# A nanobody against an Opisthorchiidae lipocalin-family protein

The binder covers a stretch of β-strands on a lipocalin/cytosolic fatty-acid binding domain-containing protein from Opisthorchiidae. This surface mixes glutamates, histidines and hydrophobic side chains with backbone groups available for hydrogen bonding.

Target sequence: MAALLGEWQCVESDGMDMVLAAYGTHQSLRGQLDYLHSRLTIDLAEDELYIGEEIDGKHTEHTFVLGQELEELTLDGRIVRTVFILETERLLRQIQRHGFSETVITREVKDGVLTAVFSNCEKSDRG

Starting nanobody sequence: QVQLQESGGGLVQAGGSLRLSCAASGNTRRLYVMGWYRQAPGKEREFVAAIQRSGYTAYADSVKGRFTISRDNAKNTVYLQMNSLKPEDTAVYYCASLGRSYWGQGTQVTVSS

This is the structural model for those sequences.
């Protein structure tokens, strides 16, 4: 878990997917990294997960209990059912459910870089 | 530990207004997202409105344009202004901390035709 904690600054994005470097240690891929107005803060005390996001000037903060499905107010204004699962000490999975839709966000740290990947799934063939 | 206390419920005629309040006490510093839910007899509890500490808001479609959520972070209090009330708004209204599983005891709102 410790590798995921701290402040992260987006240095690369493709659609919703993001690559983030630890704040204050970023060396830019663009000769100086392509700095986006995106920041992620992850903290954990006991089982209480804190997620702070700033994307394009919009700022949200949330707390969750790992493994419990609870309500989340998303950046785009939806209320969704959300569970956070610590898959490994370097991989945090967020599963959001809204109606028949499911969004999975994986956050994985490798060599001091956090990669966030978004995937959507909809169960339209089962009603 | 956090305690949530609702107030402001009551009986009102259709087309009328009520303002609900939710005072939070205890260790309130991590109450980032607060909201209102409601439960009518025989129905599941449903989302009404939510507000982020930064002021960002969301509403259920059934209340958009009629209800306004606001908060006073210095007083640790969340408000729900309910205008143009309809009989179908009759429910017990609960204050909640989203993502934290803290719930108030509820306040009854009854809208008569």
């Amino acid at each position: 878990m410790a590798a995921l904690l701290g402040e992260w600054q987006c240095v690369e994005s493709d659609g919703m997917d993001m690559v983030l470097a630890a704040y204050g240690t970023h060396q830019s891929l663009r000769g100086q990294l392509d700095y986006l107005h995106s920041r992620l803060t992850i903290d954990l005390a006991e089982d209480e997960l804190y997620i702070g996001e700033e994307i394009d000037g919009k700022h949200t903060e949330h707390t969750f209990v790992l493994g419990q499905e609870l309500e989340e107010l998303t950046l785009d204004g939806r209320i969704v059912r959300t569970v956070f699962i610590l898959e490994t000490e370097r991989l945090l999975r967020q599963i959001q459910r809204h109606g028949f839709s499911e969004t999975v966000i994986t956050r994985e740290v490798k060599d001091g870089v956090l990669t966030a990947v978004f995937s959507n799934c909809e169960k339209s063939d089962r009603g | 530990q956090v305690q949530l206390q609702e107030s402001g419920g009551g009986l009102v005629q259709a087309g009328g207004s009520l303002r609900l309040s939710c005072a939070a006490s205890g260790n309130t510093r991590r109450l980032y997202v607060m909201g209102w839910y409601r439960q009518a007899p025989g129905k599941e509890r449903e989302f009404v409105a939510a507000i982020q500490r930064s002021g960002y808001t969301a509403y259920a479609d059934s209340v958009k344009g009629r209800f306004t959520i606001s908060r006073d972070n210095a007083k640790n209090t969340v408000y729900l202004q309910m205008n143009s009330l309809k009989p179908e708004d009759t429910a017990v209204y609960y204050c909640a901390s989203l993502g934290r599983s803290y719930w108030g005891q509820g306040t009854q709102v009854t809208v008569s035709s």

Residues are numbered sequentially along each chain, without an antibody numbering scheme. All structures are predicted, and the binding outcomes are computed from them rather than measured. Each variant makes substitutions in the working design, the best nanobody so far, and is compared with it.

Variant 1. Y32L decreases predicted affinity. In CDR1, Tyr32 lies against target Tyr50, Glu61, His62 and Thr63, whereas the leucine variant cannot be placed reliably. A broad aromatic ring probably spans this patch better than a branched aliphatic chain. Tyrosine stays.

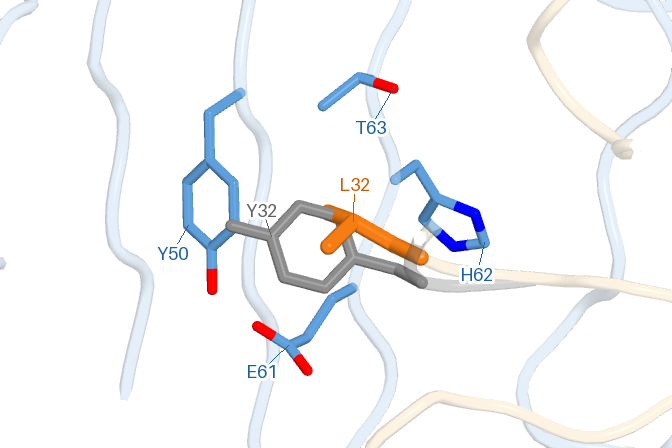
Y32L beside target Tyr50, Glu61, His62 and Thr63, with the old side chain gray, the new one orange and target residues blue. Throughout, dashed lines are the polar contacts of just the one model drawn; the discussion ignores those that don't recur across predictions.

Variant 2. With Q52Y/G99S/R100K, predicted affinity decreases sharply. Gln52 in CDR2 hydrogen-bonds to the backbone of target Glu61. In CDR3, Gly99 makes a backbone hydrogen bond with target Glu71, and Arg100 forms a salt bridge with target Glu48. The variant has no dependable pose, leaving the cause unresolved, and is dropped.

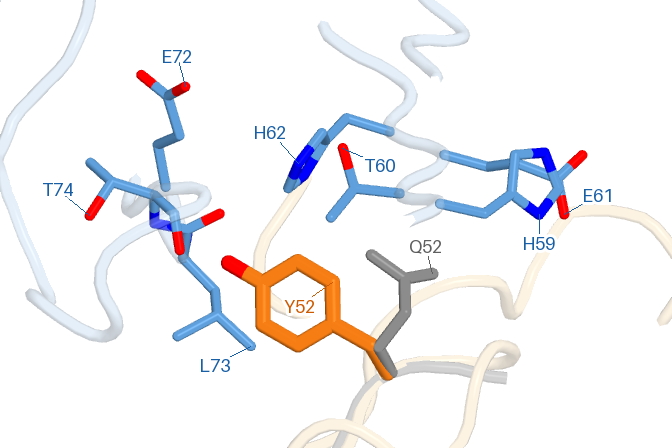
Q52Y, overlaid on the earlier pose, near target Thr60, Glu61 and His62.

Variant 3. Y56L increases predicted affinity. Tyr56 in CDR2 touches target Lys58, Leu73, Leu75 and Gly77, hydrogen-bonding to the backbone of the last two. Leucine keeps only the Leu75 contact, and Gly99 loses its hydrogen bond. However, binder Val33 now reaches target His62, and Ser54 rests against target His59. The smaller side chain may let neighbouring residues settle closer. Y56L enters the working design.

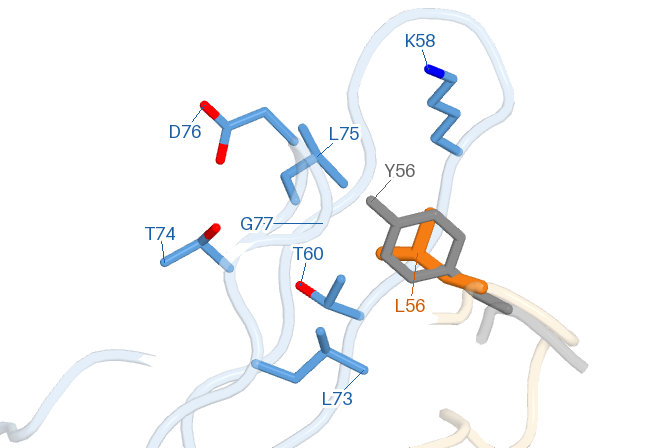
Y56L among target Lys58, Leu73, Leu75 and Gly77.

Variant 4. Y32A/Q52N/R53L brings a large decrease in predicted affinity. Ala32 retains only target Glu61 from the tyrosine's patch, Asn52 loses the glutamine's backbone hydrogen bond, and Leu53 in CDR2 cannot replace arginine's salt bridge with Glu61. Binder Arg30 also shifts from target Glu48 to Asp43. Any of these losses could matter, and the variant is set aside.

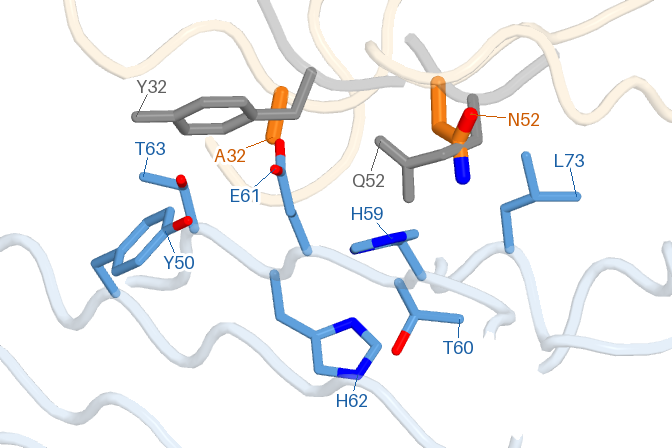
Y32A and Q52N near target Tyr50, Thr60, Glu61 and His62.

Variant 5. R30T decreases predicted affinity substantially. Arg30 in CDR1 forms a salt bridge with target Glu48, which the short, neutral threonine only grazes. Binder Leu56 also loses its hold on target Leu75. Reach and positive charge both seem useful at position 30, so arginine remains.

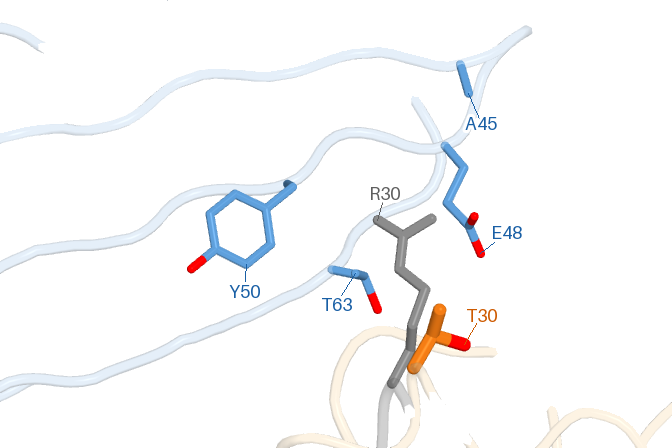
R30T facing target Glu48 and Thr63.

Variant 6. Predicted affinity decreases steeply with R30P/S54A/L98F. The substitutions remove Arg30's charge and the Ser54 hydroxyl that bonds to the backbone of target His59. They also enlarge CDR3's Leu98, which only skims target Glu71 and Ile79. No trustworthy pose emerges to separate these effects, and none is kept.

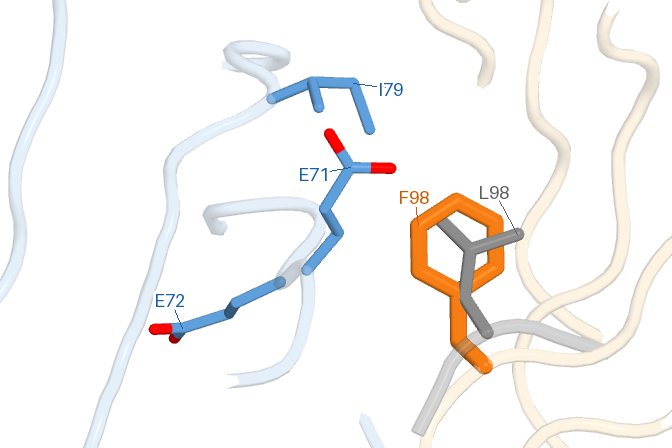
L98F, overlaid on the earlier pose, near target Glu71, Glu72 and Ile79.

Variant 7. R30T/Q52N/R53L decreases predicted affinity. The salt bridges from Arg30 to target Glu48 and from Arg53 to target Glu61 both disappear, although Asn52 finds the backbone of target His59. The penalty is milder than for R30T alone, a warning that effects need not add up. The working design stands.

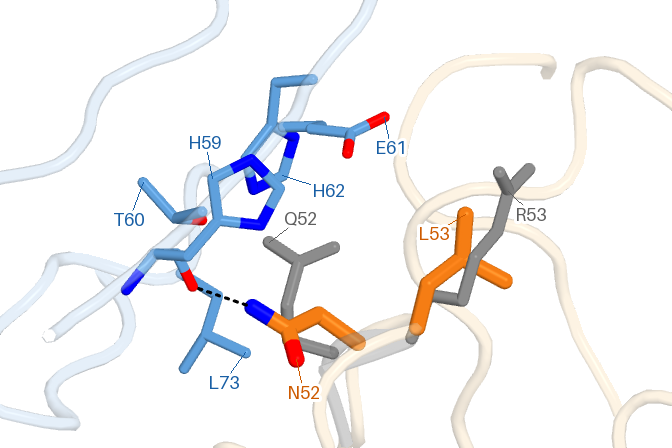
Q52N and R53L beside target His59, Glu61 and Leu73.

Variant 8. Y32A alone causes a large decrease in predicted affinity. Alanine still touches target Glu61 and His62 but cannot reach Tyr50 or Thr63, and binder Arg30 again trades target Glu48 for Asp43. The ring may therefore both cover the surface and help position CDR1. Tyr32 is retained.

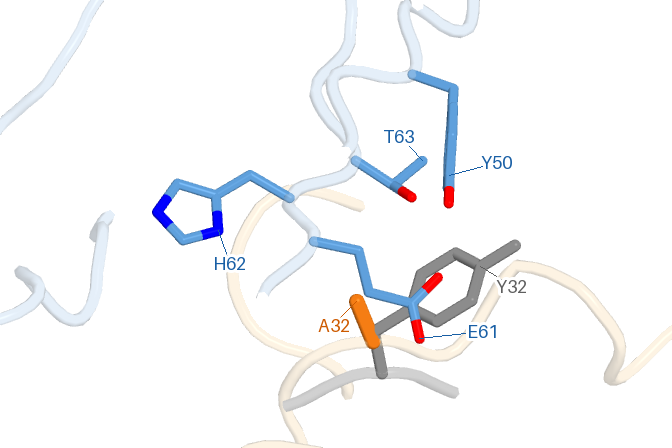
Y32A against target Tyr50, Glu61, His62 and Thr63.

Variant 9. For Y32A/V33T/Q52N, predicted affinity decreases. Ala32 touches only target Glu61, Thr33 in CDR1 keeps valine's contact with target Leu73 but loses His62, and Asn52 makes no hydrogen bond to the target. The contacts do not explain why this costs less than Y32A alone. Nothing is carried forward.

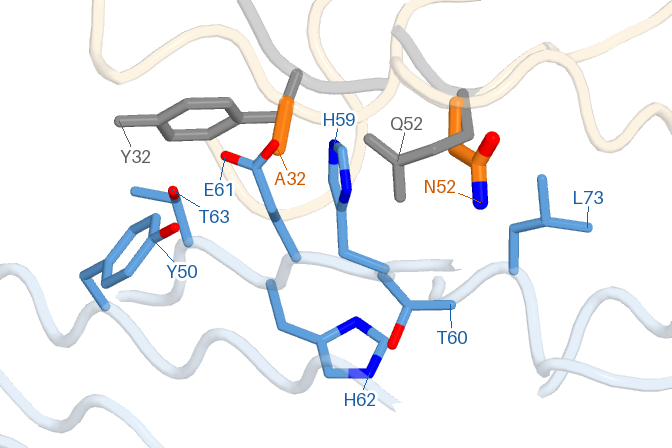
Y32A and Q52N near target Tyr50, His59, Thr60 and Glu61.

Variant 10. V33T/Q52N/R53L decreases predicted affinity. Tyr32 is intact, but Thr33 loses target His62, Asn52 gives up the bond to target Glu61's backbone, and Leu53 forfeits the salt bridge to its side chain. Polar contacts along this strand are lost without replacement, which plausibly explains the result. The variant is discarded.

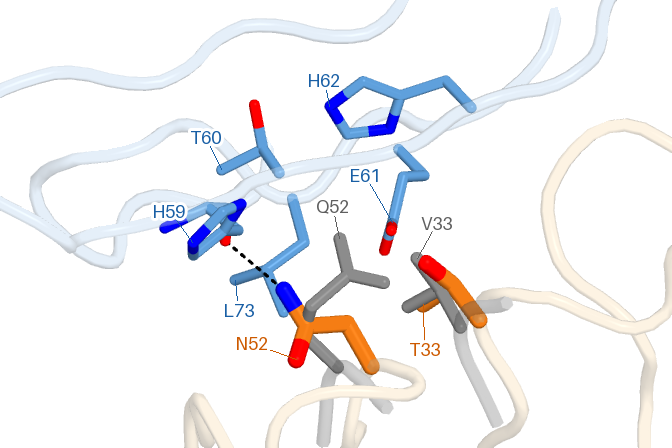
V33T and Q52N near target Thr60, Glu61, His62 and Leu73.

Variant 11. G99V sharply decreases predicted affinity. Gly99 lightly brushes target Thr63, Phe64, Leu70 and Glu71, and with valine the complex cannot be modelled with confidence. There may be no room for a side chain, or CDR3 may need glycine's backbone flexibility. Glycine stays.

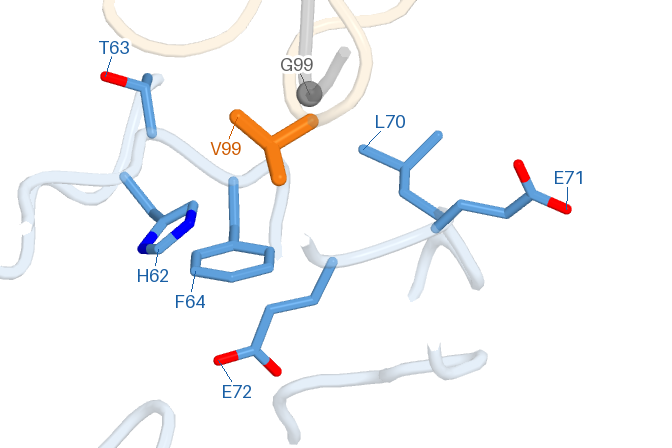
G99V among target Thr63, Phe64, Leu70 and Glu71.

Variant 12. A large decrease in predicted affinity follows A58W/L98R/G99T. Ala58 in CDR2 sits against target Leu73 and Gly77, while Leu98 and Gly99 lie near target Glu71. All three grow, and no reliable pose results. Crowding is plausible, and replacing Gly99 could suffice. The working design is unchanged.

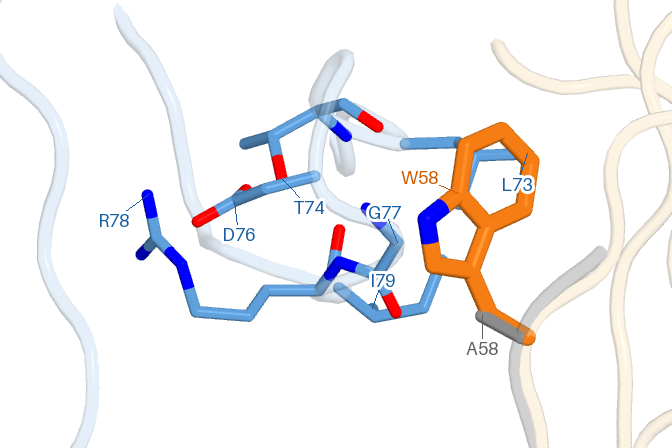
A58W, overlaid on the earlier pose, near target Leu73, Gly77 and Ile79.

Variant 13. V33T/Q52N/S101P increases predicted affinity. Thr33 keeps valine's contact with target Leu73 and adds hydrogen bonds to target His62 and the Glu61 backbone. Asn52 bonds to the backbone of target His59, as Ser54 did before. In CDR3, Pro101 rests on target Leu70, which serine hardly reached, while Gly99 and Arg100 gain backbone hydrogen bonds with target Glu71 and Thr63, respectively.

Proline may steady that loop, but this variant differs from variant 10 in keeping Arg53 too, so no single substitution earns the credit. All three join the working design.

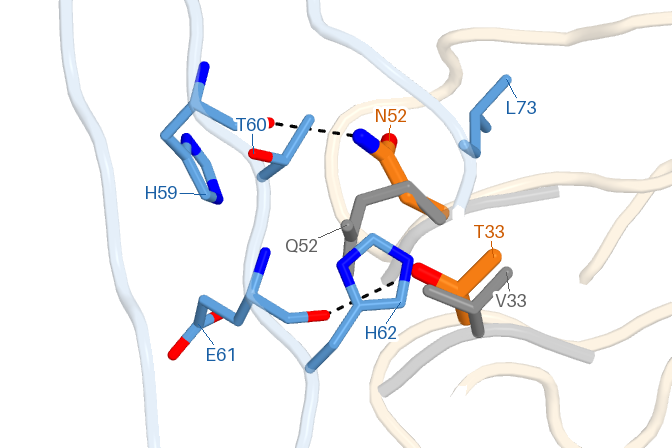
V33T and Q52N beside target His59, Glu61, His62 and Leu73.

Variant 14. With R30G/N52Q/P101S, predicted affinity decreases greatly. Gly30 loses the salt bridge to target Glu48, and Ser101 retreats from target Leu70. Gln52 bonds to target His62 and the Glu61 backbone while Thr33 loses those same bonds, suggesting that the two compete. Their share of the loss is unknown, and the variant is dropped.

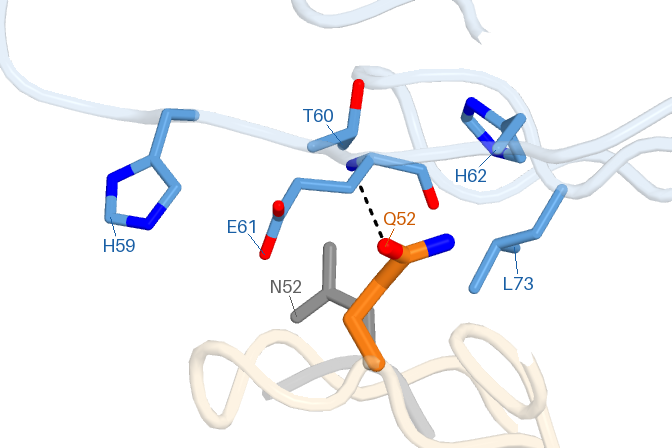
N52Q near target His59, Thr60, Glu61 and His62.

Variant 15. L56F/T57A/R100Q decreases predicted affinity by a wide margin. Phe56 keeps target Leu73 and Leu75 and adds Gly77, while Ala57 in CDR2 loses only a faint touch on Gly77. Gln100 keeps the backbone bond to target Thr63, but loses target Val65 and reduces the Glu48 salt bridge to a hydrogen bond. The missing charge is a likely, though unisolated, cause. None is adopted.

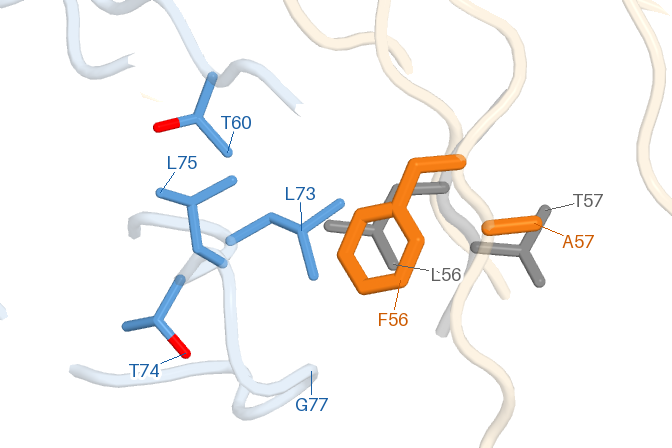
L56F and T57A near target Leu73, Leu75 and Gly77.

Variant 16. R30G/L98I/P101L produces a large decrease in predicted affinity. It removes Arg30's salt bridge to target Glu48, reshapes the loosely engaged Leu98, and replaces the proline resting on target Leu70. With the pose uncertain, the individual effects cannot be read. The working design is kept.

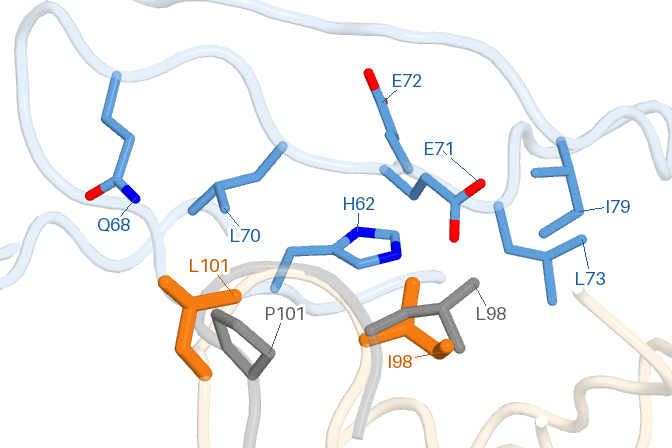
L98I and P101L, overlaid on target Leu70, Glu71, Leu73 and Ile79.

The best design overall is variant 13, carrying V33T/Q52N/Y56L/S101P. Its predicted affinity is far above that of the starting nanobody, and its modelled interface is moderately confident.

Final sequence: QVQLQESGGGLVQAGGSLRLSCAASGNTRRLYTMGWYRQAPGKEREFVAAINRSGLTAYADSVKGRFTISRDNAKNTVYLQMNSLKPEDTAVYYCASLGRPYWGQGTQVTVSS

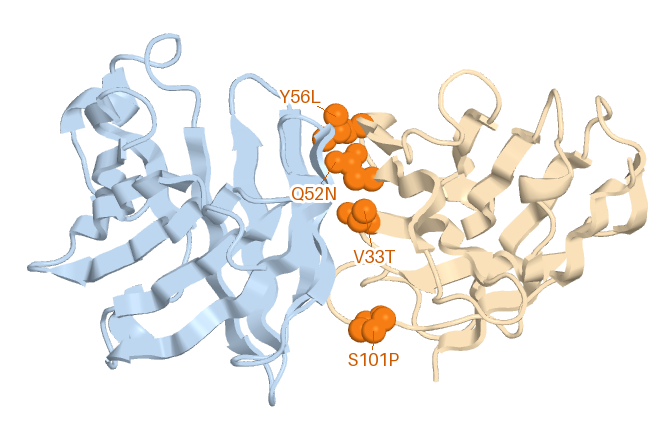
The final complex, with the target pale blue, the binder pale orange and side chains that differ from the start as orange spheres.

The predictions favor a binder that meets the target's glutamates with long, positive side chains: Arg30 and Arg100 at Glu48, and Arg53 at Glu61. They also favor aromatic Tyr32 across target Tyr50, Glu61, His62 and Thr63, and glycine at binder position 99, whose backbone bonds with target Glu71. Single substitutions support Arg30, Tyr32 and Gly99, while the other two arginines are tested only in combinations.

At the target's hydrophobic residues, the models prefer modest nonpolar side chains, with Leu56 on Leu73 and Leu75, and Pro101 on Leu70. Short polar Thr33 and Asn52 suit the target strand from His59 to His62, but are favored only alongside Pro101 and Arg53. Framework Tyr37 and Phe47, never varied, contact target Glu71 and Ile79, respectively. The predictions argue against neutralizing the binder's interface arginines, shrinking Tyr32, restoring tyrosine at position 56 or adding a side chain at position 99.